Interviewer: What is the target, and where does the binder sit?

Designer: The target is endoribonuclease YbeY from Spiroplasma citri. A 67-residue minibinder lies against a site made of strands, helices and loops, where charged and hydrophobic side chains mingle. Every structure and outcome here is computed, not measured.

Interviewer: The target sequence is: MKDDFVIYNETDFYIKPYQDDFNAIFQKIKTLLAITEPLELSLIIVDAQEQLELNQKYRHKDYVADVITFALEEENKIDLFELTGLRSLGDIFICYEKALAQAAEYNHSPRREFAFLFTHGMLHILGYDHQTPADEEKMFNLQRKVLNDLQINRIPIK

The starting binder is: MAAEVRRIAVEDGNADEDHLDLAVQSVDRRLRHFGLANDYRPVAEFAEDGASVIVSLRRRTPGERLQ

In silico complex, binder last:
Amino acid sequence: MKDDFVIYNETDFYIKPYQDDFNAIFQKIKTLLAITEPLELSLIIVDAQEQLELNQKYRHKDYVADVITFALEEENKIDLFELTGLRSLGDIFICYEKALAQAAEYNHSPRREFAFLFTHGMLHILGYDHQTPADEEKMFNLQRKVLNDLQINRIPIK
Amino acid sequence: MAAEVRRIAVEDGNADEDHLDLAVQSVDRRLRHFGLANDYRPVAEFAEDGASVIVSLRRRTPGERLQ
């Protein structure tokens, strides 16, 4: 069985240049974390208005988040896993306007910023299964390793 | 046949009707993607802990599938 990773774009933003990066990151994280089971994951690109509404509804916060994760857990034998053979992780929502603004603010390429946010979101949604007091340094080290291994680094401005 | 599909924990510990809607939308998107929406529909309810939402799959009746 193969993974099922779907990218939904609910905006006019041209996301296609980043799709190969998202797919590579998905596979790299599985390799680094030794995940052998087939996974299902949705990445959803949204604008600032929708991300604000999601953050208000899901997290009860009144700001535009760069990334929001919505984790699913399976509990019963007649569920999506039994019907599809896939472990459904959930949804990752990335606000493209916030990503572009952060790329400019941090002097990063948009490519690096989208890759960073997706890596962060995917590690977050997978870290739901860990109840150890893992600190943020461990998570940041994994994020750096993913991006470095894929050669998605800060591009110098000339 | 009874099926329980998903438990979705709410981070602030207070599940509300917006969490029900978000969970239904998330599961329904998957049902449509996998071609299962003609056979199943999602049904959401609050869990006993007050901090999570449970989404179950309800099998559609034969009459509903003929439509």
């Amino acid at each position: 069985m193969k993974d099922d990773f779907v990218i939904y774009n609910e905006t006019d933003f041209y996301i296609k240049p980043y799709q190969d990066d998202f797919n590579a990151i998905f596979q790299k994280i599985k390799t680094l974390l030794a995940i052998t089971e087939p996974l299902e994951l949705s990445l959803i690109i949204v604008d600032a208005q929708e991300q604000l509404e999601l953050n208000q509804k899901y997290r009860h916060k009144d700001y535009v988040a760069d990334v929001i994760t919505f984790a699913l857990e399976e509990e019963n034998k007649i569920d999506l896993f039994e019907l599809t053979g896939l472990r459904s992780l959930g949804d990752i929502f990335i606000c493209y306007e916030k990503a572009l603004a952060q790329a400019a603010e941090y002097n990063h390429s948009p490519r690096r910023e989208f890759a960073f946010l997706f890596t962060h979101g995917m590690l977050h949604i997978l870290g739901y299964d860990h109840q150890t007091p893992a600190d943020e340094e461990k998570m940041f080290n994994l994020q750096r390793k993913v991006l470095n291994d894929l050669q998605i680094n800060r591009i110098p401005i000339k | 046949m009874a099926a329980e599909v998903r438990r979705i924990a709410v981070e602030d510990g207070n599940a509300d009707e917006d969490h029900l809607d978000l969970a239904v939308q998330s599961v329904d998107r998957r049902l449509r993607h996998f071609g299962l929406a003609n056979d199943y529909r999602p049904v959401a309810e609050f869990a006993e802990d007050g901090a999570s939402v449970i989404v179950s799959l309800r099998r559609r009746t034969p009459g509903e599938r003929l439509q």

Each variant carries swaps in the binder and is compared with the parent sequence, the best design up to that point. Is binding diminished in the A3L/H33M variant?

Designer: Yes, predicted binding is greatly diminished. Binder A3 has no steady contact, while H33, on the first helix, hydrogen-bonds to target D4 and rests against D4 and V6. Methionine is a poor substitute for that bond, which may matter, but the variant has no reliable pose to inspect.

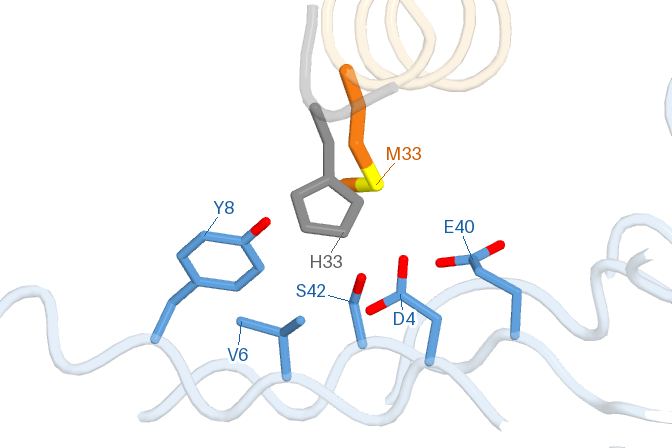
H33M beside target D4, V6 and Y8, with the old side chain gray, the new one orange and target residues blue. Dashes in these pictures mark polar contacts in a single prediction; the text goes by what most predictions agree on, which may be fewer bonds.

Interviewer: True or false: S26W/R29I binds less tightly than the parent sequence.

Designer: True, far less tightly in the prediction, and its placement is uncertain. Both helix residues normally engage target D91, S26 by a hydrogen bond and R29 by a salt bridge, while touching target F70 and Y8 respectively. Two hydrophobic replacements probably leave that aspartate short of partners.

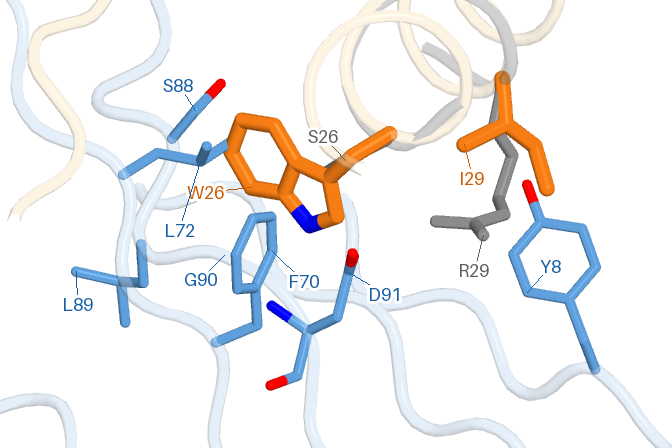
S26W/R29I laid onto the parent's pose, near target Y8, F70 and D91.

Interviewer: Categorise E11K/H33R: affinity-enhancing, affinity-reducing or affinity-neutral.

Designer: Affinity-reducing, as modelled. Binder E11, in a loop, only grazes target Y58, R59 and H124, and a lysine might be repelled by R59. Arginine could pair with target D4, yet may not fit where the H33 ring does. With no dependable pose, both ideas remain guesses.

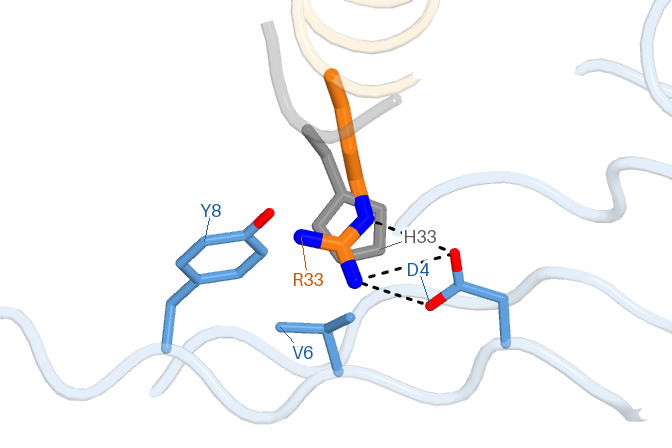
H33R with target D4, V6 and Y8.

Interviewer: Does E4N/R29V improve binding, or is it a liability?

Designer: It's a predicted liability, with no clear binding arrangement. Binder E4, on the first strand, hardly reaches target I78 and D79. The likelier cost is at binder R29, since valine is uncharged and cannot keep the salt bridge to target D91.

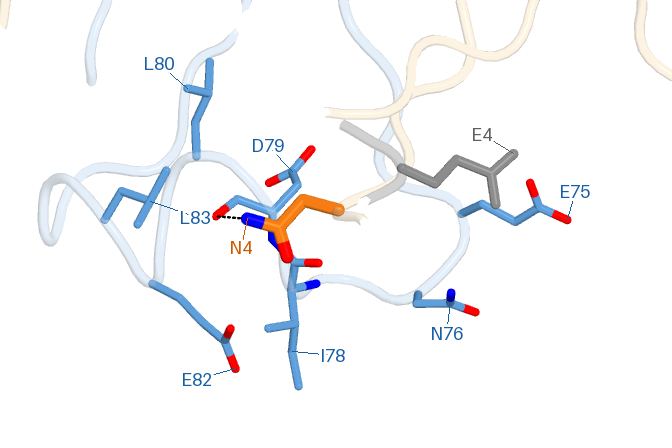
E4N near target E75, I78 and D79.

Interviewer: Is binding diminished with L22M/F34T?

Designer: Yes, sharply, and the model cannot place the binder with confidence. On the helix, binder L22 nestles against target K57, Y58 and F70, and F34 covers target D4, E40, T84 and L86. Methionine is more flexible than leucine and threonine much smaller than phenylalanine, so either could loosen the fit.

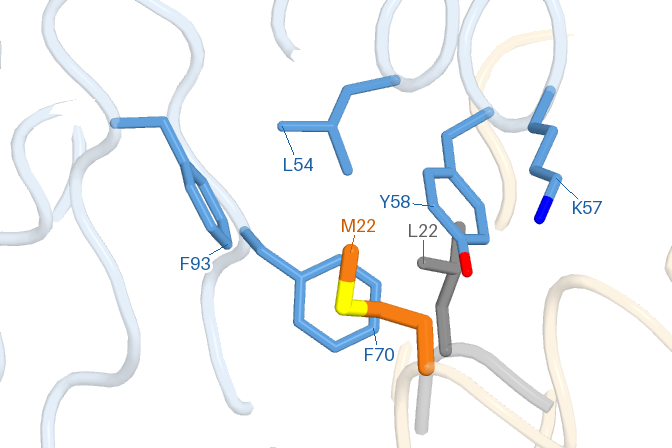
L22M among target K57, Y58 and F70.

Interviewer: True or false: L22D/Y40E weakens binding.

Designer: True, the computed loss is large. Binder L22 meets the target's Y58 and F70 rings, and binder Y40, on the second strand, leans on target L83. No trustworthy pose emerges, plausibly because both swaps ask a carboxylate to give up water for a nonpolar surface.

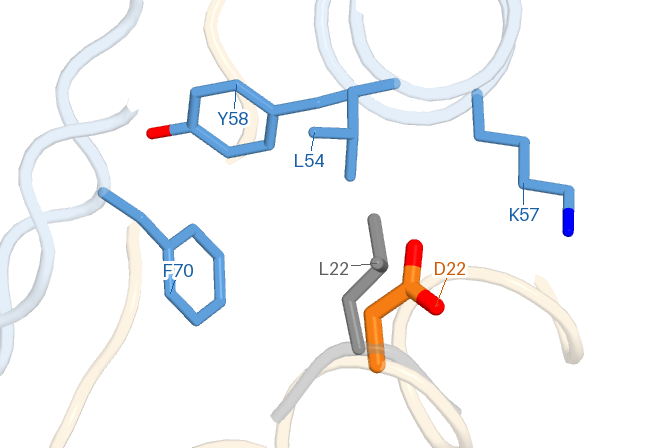
L22D laid onto the parent's pose, near target L54, K57, Y58 and F70.

Interviewer: How would you categorise L31M/L57H?

Designer: Strongly affinity-reducing in the prediction, with no settled pose. Binder L31, on the helix, only brushes target L80, and binder L57, on the third strand, skims target D79 and L83. Those contacts don't explain the loss. The leucines may instead support the binder's own fold.

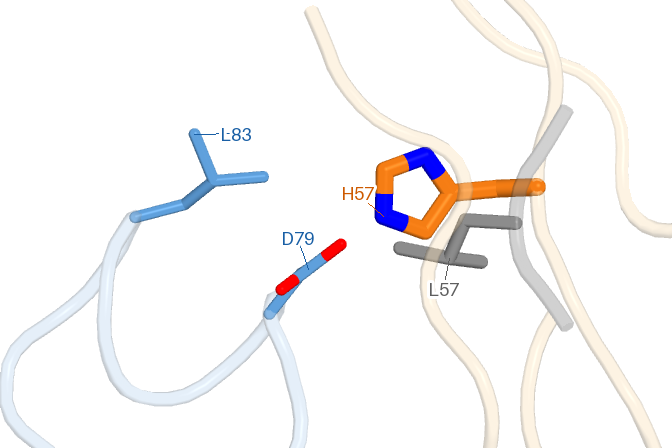
L57H beside target D79 and L83.

Interviewer: Is R6F/D18W an improvement or a liability?

Designer: It improves predicted binding, and both swaps enter the parent sequence. On the first strand, R6 touches target L72 and forms a salt bridge with E74. Phenylalanine gives up that bridge but lies against target L72, E74, L80 and S88, suggesting that this leucine-lined patch suits a ring. On the helix, W18 touches target K57 just as the aspartate does. Elsewhere, binder D12 gains packing against target H60, and binder L22 loses target K57. Neither swap can take the credit alone.

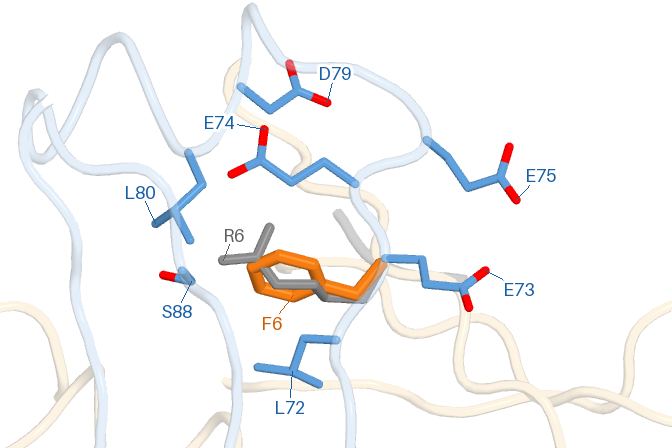
R6F among target L72, E74, L80 and S88.

Interviewer: Is binding diminished in the A3L/L22V variant?

Designer: Yes, it is predicted to be diminished. Binder L3 gains only a glancing contact with target I78. At binder position 22, valine keeps target F70 but loses Y58, so it may be too short to span both rings.

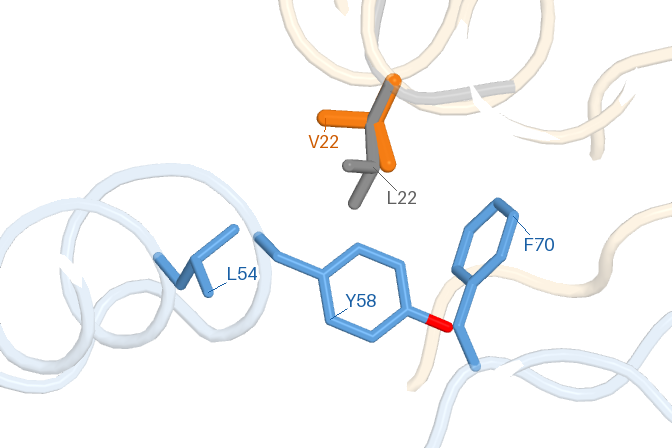
L22V with target L54, Y58 and F70.

Interviewer: True or false: E4P/I8V binds less tightly than the parent sequence.

Designer: False; it is expected to bind more tightly, and both strand swaps are kept. Binder E4 scarcely meets target D79, whereas P4 rests on target E75. V8 keeps isoleucine's contact with target F70 but drops L72, and binder L22 regains target K57. Removing a negative charge beside an acidic stretch may help, as may proline's rigidity, though the two swaps aren't separated.

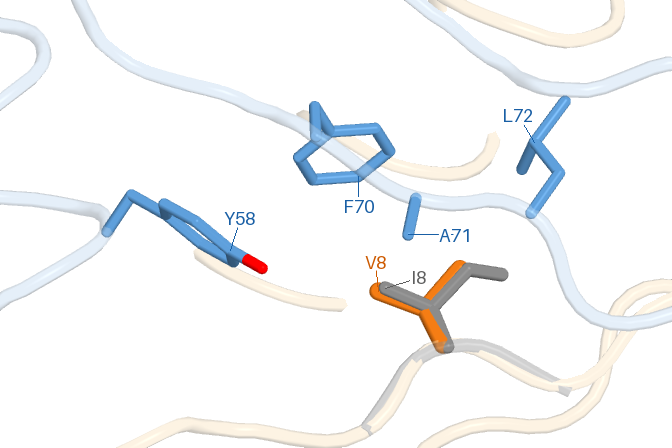
I8V near target F70, A71 and L72.

Interviewer: Which category does D12H/R30E fall into?

Designer: Affinity-reducing, by a wide computed margin, and the pose becomes unreliable. Binder D12 hydrogen-bonds to target H60 from a loop. R30, on the helix, forms salt bridges with target E40 and D91, hydrogen-bonds to the G90 backbone and touches L72. A glutamate between those acids would presumably turn attraction into repulsion.

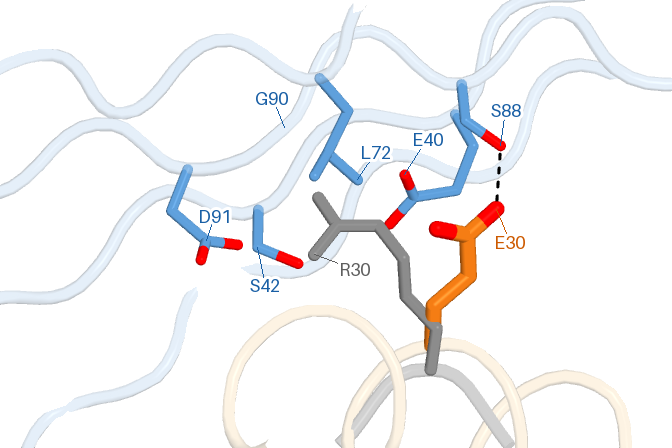
R30E among target E40, G90 and D91.

Interviewer: Does D16L/R30N help binding or hurt it?

Designer: It hurts badly in the model, leaving no convincing complex. Leucine cannot make the hydrogen bond from the binder's loop residue D16 to target H60. Asparagine at binder position 30 avoids a like charge, but probably lacks the reach, as well as the positive charge, to link target E40 and D91.

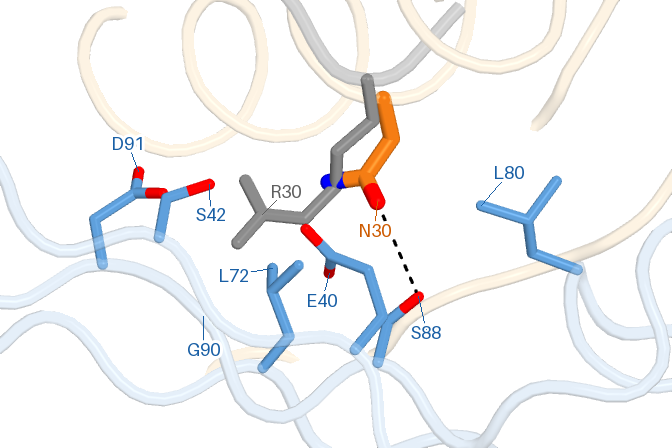
R30N with target E40, L72, G90 and D91.

Interviewer: Is binding diminished with A3R/F34H?

Designer: Yes, modelled binding falls despite new polar contacts. Binder R3 forms a salt bridge with target D79, which alanine only grazes. H34 hydrogen-bonds to target E40 and still touches T84, but loses phenylalanine's contacts with target D4 and L86. The lost packing may outweigh those gains.

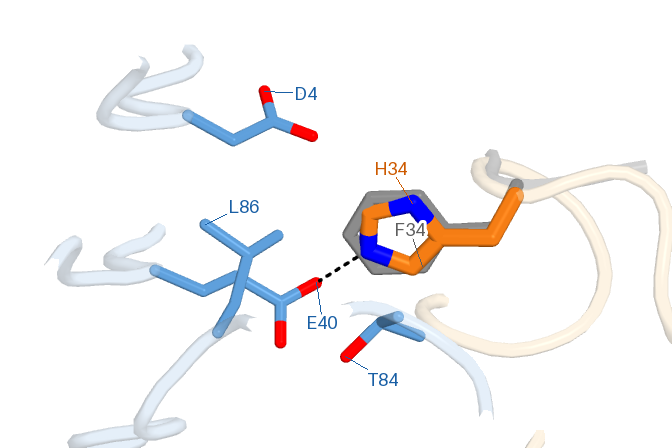
F34H beside target D4, E40, T84 and L86.

Interviewer: True or false: R7E/Y40F loosens binding.

Designer: True, according to the prediction. Binder E7 keeps the backbone hydrogen bond to target E73, but arginine's salt bridge with target E75 becomes a close pairing of negative charges. Binder V5 also loses its backbone bond to E75. F40 touches target L83 as tyrosine does, so the charge reversal looks the likelier cause.

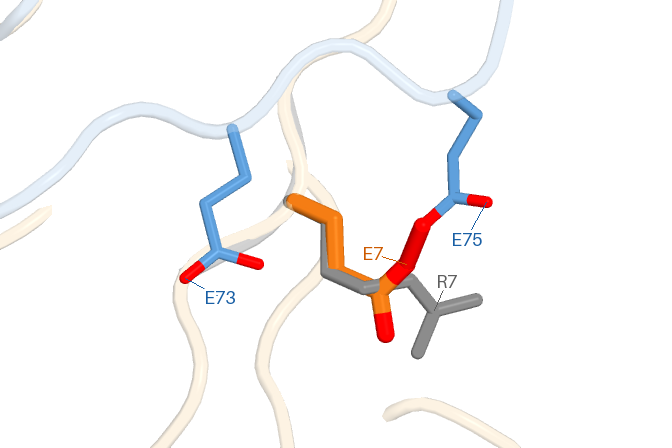
R7E with target E73 and E75.

Interviewer: Categorise F6K/L22D for affinity.

Designer: Heavily affinity-reducing, as computed, with the binder's position left in doubt. Binder F6 normally sits against target L72, E74, L80 and S88, and L22 against target K57, Y58 and F70. Each new side chain has an opposite charge nearby, but that apparently cannot replace the hydrophobic packing.

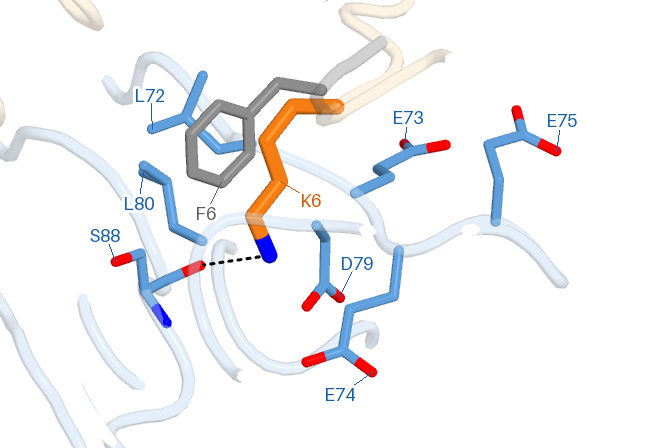
F6K near target L72, E74, L80 and S88.

Interviewer: Does E11Q/L22F improve binding, or is it a liability?

Designer: It's a liability in the prediction. In this parent sequence, binder E11 has a salt bridge with target R59, which glutamine reduces to a hydrogen bond. F22 keeps target F70 but trades K57 and Y58 for L54 and F93. Either the lost charge or the shifted packing could be responsible.

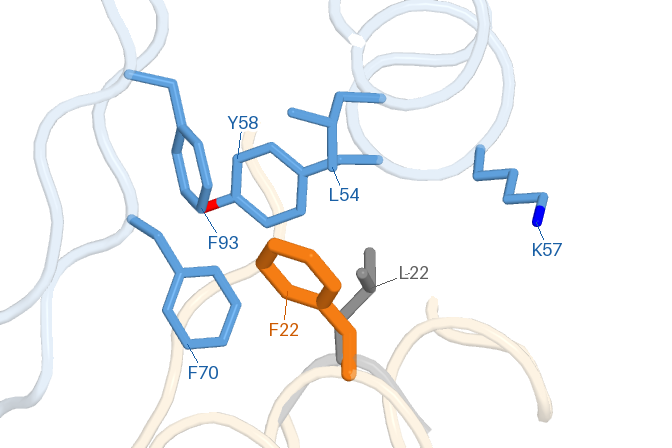
L22F among target L54, K57, Y58, F70 and F93.

Interviewer: Is binding diminished in the A3Y/W18D variant?

Designer: No; predicted binding is enhanced, and this becomes the parent sequence. The contacts don't show why. Binder A3 brushes target D79, Y3 has no steady partner, and position 18 touches target K57 either way. The restored aspartate may complement that lysine's charge, and the tryptophan appears dispensable.

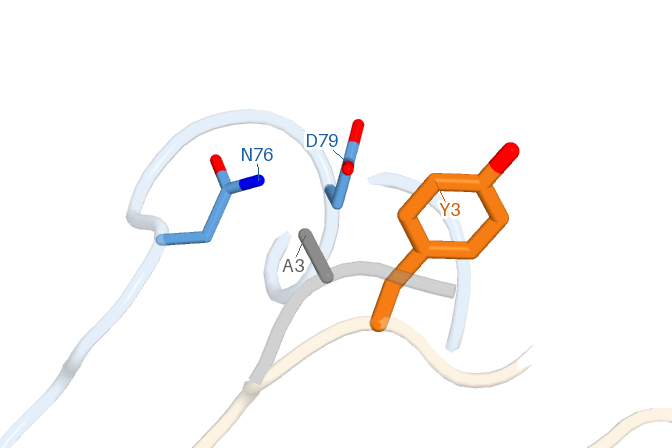
A3Y near target N76 and D79.

Interviewer: True or false: S26F/F34N binds less tightly.

Designer: True, much less tightly as modelled. Binder F26 keeps target F70 and adds F93, but forfeits serine's hydrogen bond to target D91. N34 only skims target D4, leaving the E40, T84 and L86 surface that phenylalanine covers. The added ring seems unable to repay those losses.

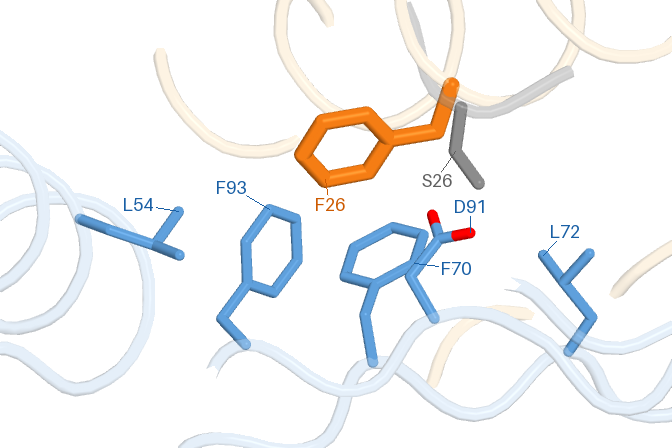
S26F beside target F70, D91 and F93.

Interviewer: And how do you categorise D12S/H19T?

Designer: Affinity-reducing, by prediction. Binder S12 hardly reaches target H60, to which aspartate hydrogen-bonds. On the helix, H19 bonds to the backbone of target K57 and Y58 and lies against Y58 and H60, while threonine holds no steady contact. Binder D16 also loses its bond to target H60, and P4 its contact with target E75. The shorter side chains seem to unravel a shared polar network.

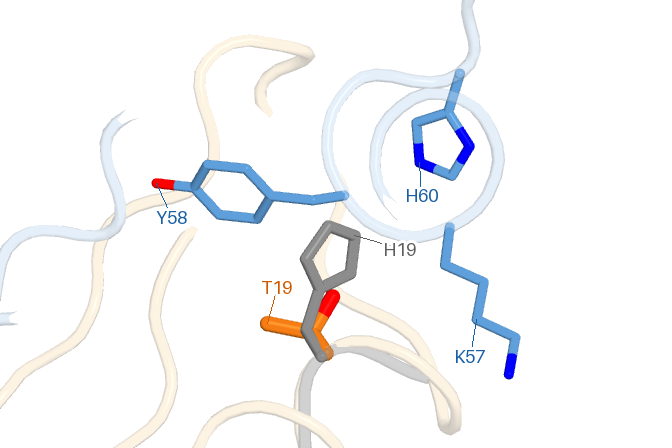
H19T with target K57, Y58 and H60.

Interviewer: Which design comes out best overall?

Designer: The one carrying A3Y/E4P/R6F/I8V, with position 18 back at its starting aspartate. Its predicted binding is far better than the start's, and its interface is modelled with confidence.

Its sequence is: MAYPVFRVAVEDGNADEDHLDLAVQSVDRRLRHFGLANDYRPVAEFAEDGASVIVSLRRRTPGERLQ

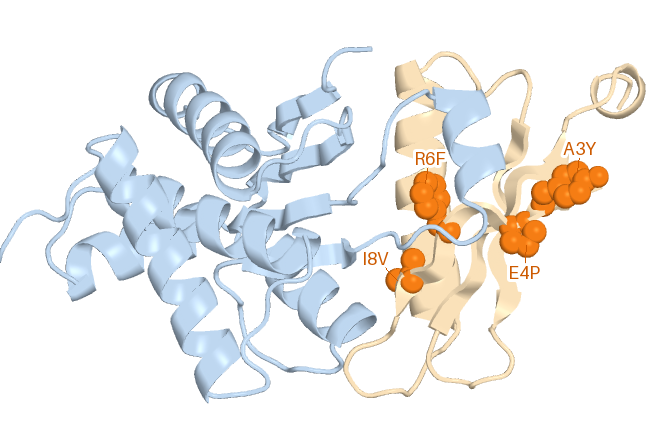
The whole final complex, with the target pale blue, the binder pale orange and side chains that differ from the start as orange spheres.

Interviewer: So what does this target want from a binder?

Designer: The predictions favor a first strand whose V5 and R7 pair with the backbone of target E75 and E73. Along it they favor proline at 4, phenylalanine at 6 against target L72 and L80, a positive charge at 7 for target E75, and valine at 8 against target F70.

On the binder's helix, they favor leucine at 22 spanning target Y58 and F70, a small hydrogen-bonding residue at 26, and arginines at 29 and 30 for target D91, with R30 also reaching target E40. Binder H33 meets target D4, and F34 supplies a broad nonpolar ring for target T84 and L86. Binder D12, D16 and H19 provide polar partners around target H60, and E11 a negative charge for target R59.

Because the swaps come in pairs, these individual preferences are inferences. The predictions disfavor acids facing the target's acids, charges on its hydrophobic patches, smaller polar residues at binder position 34, and hydrophobic replacements for the partners of target D91. They also suggest care with binder L31 and L57, which make little contact but may hold the fold together.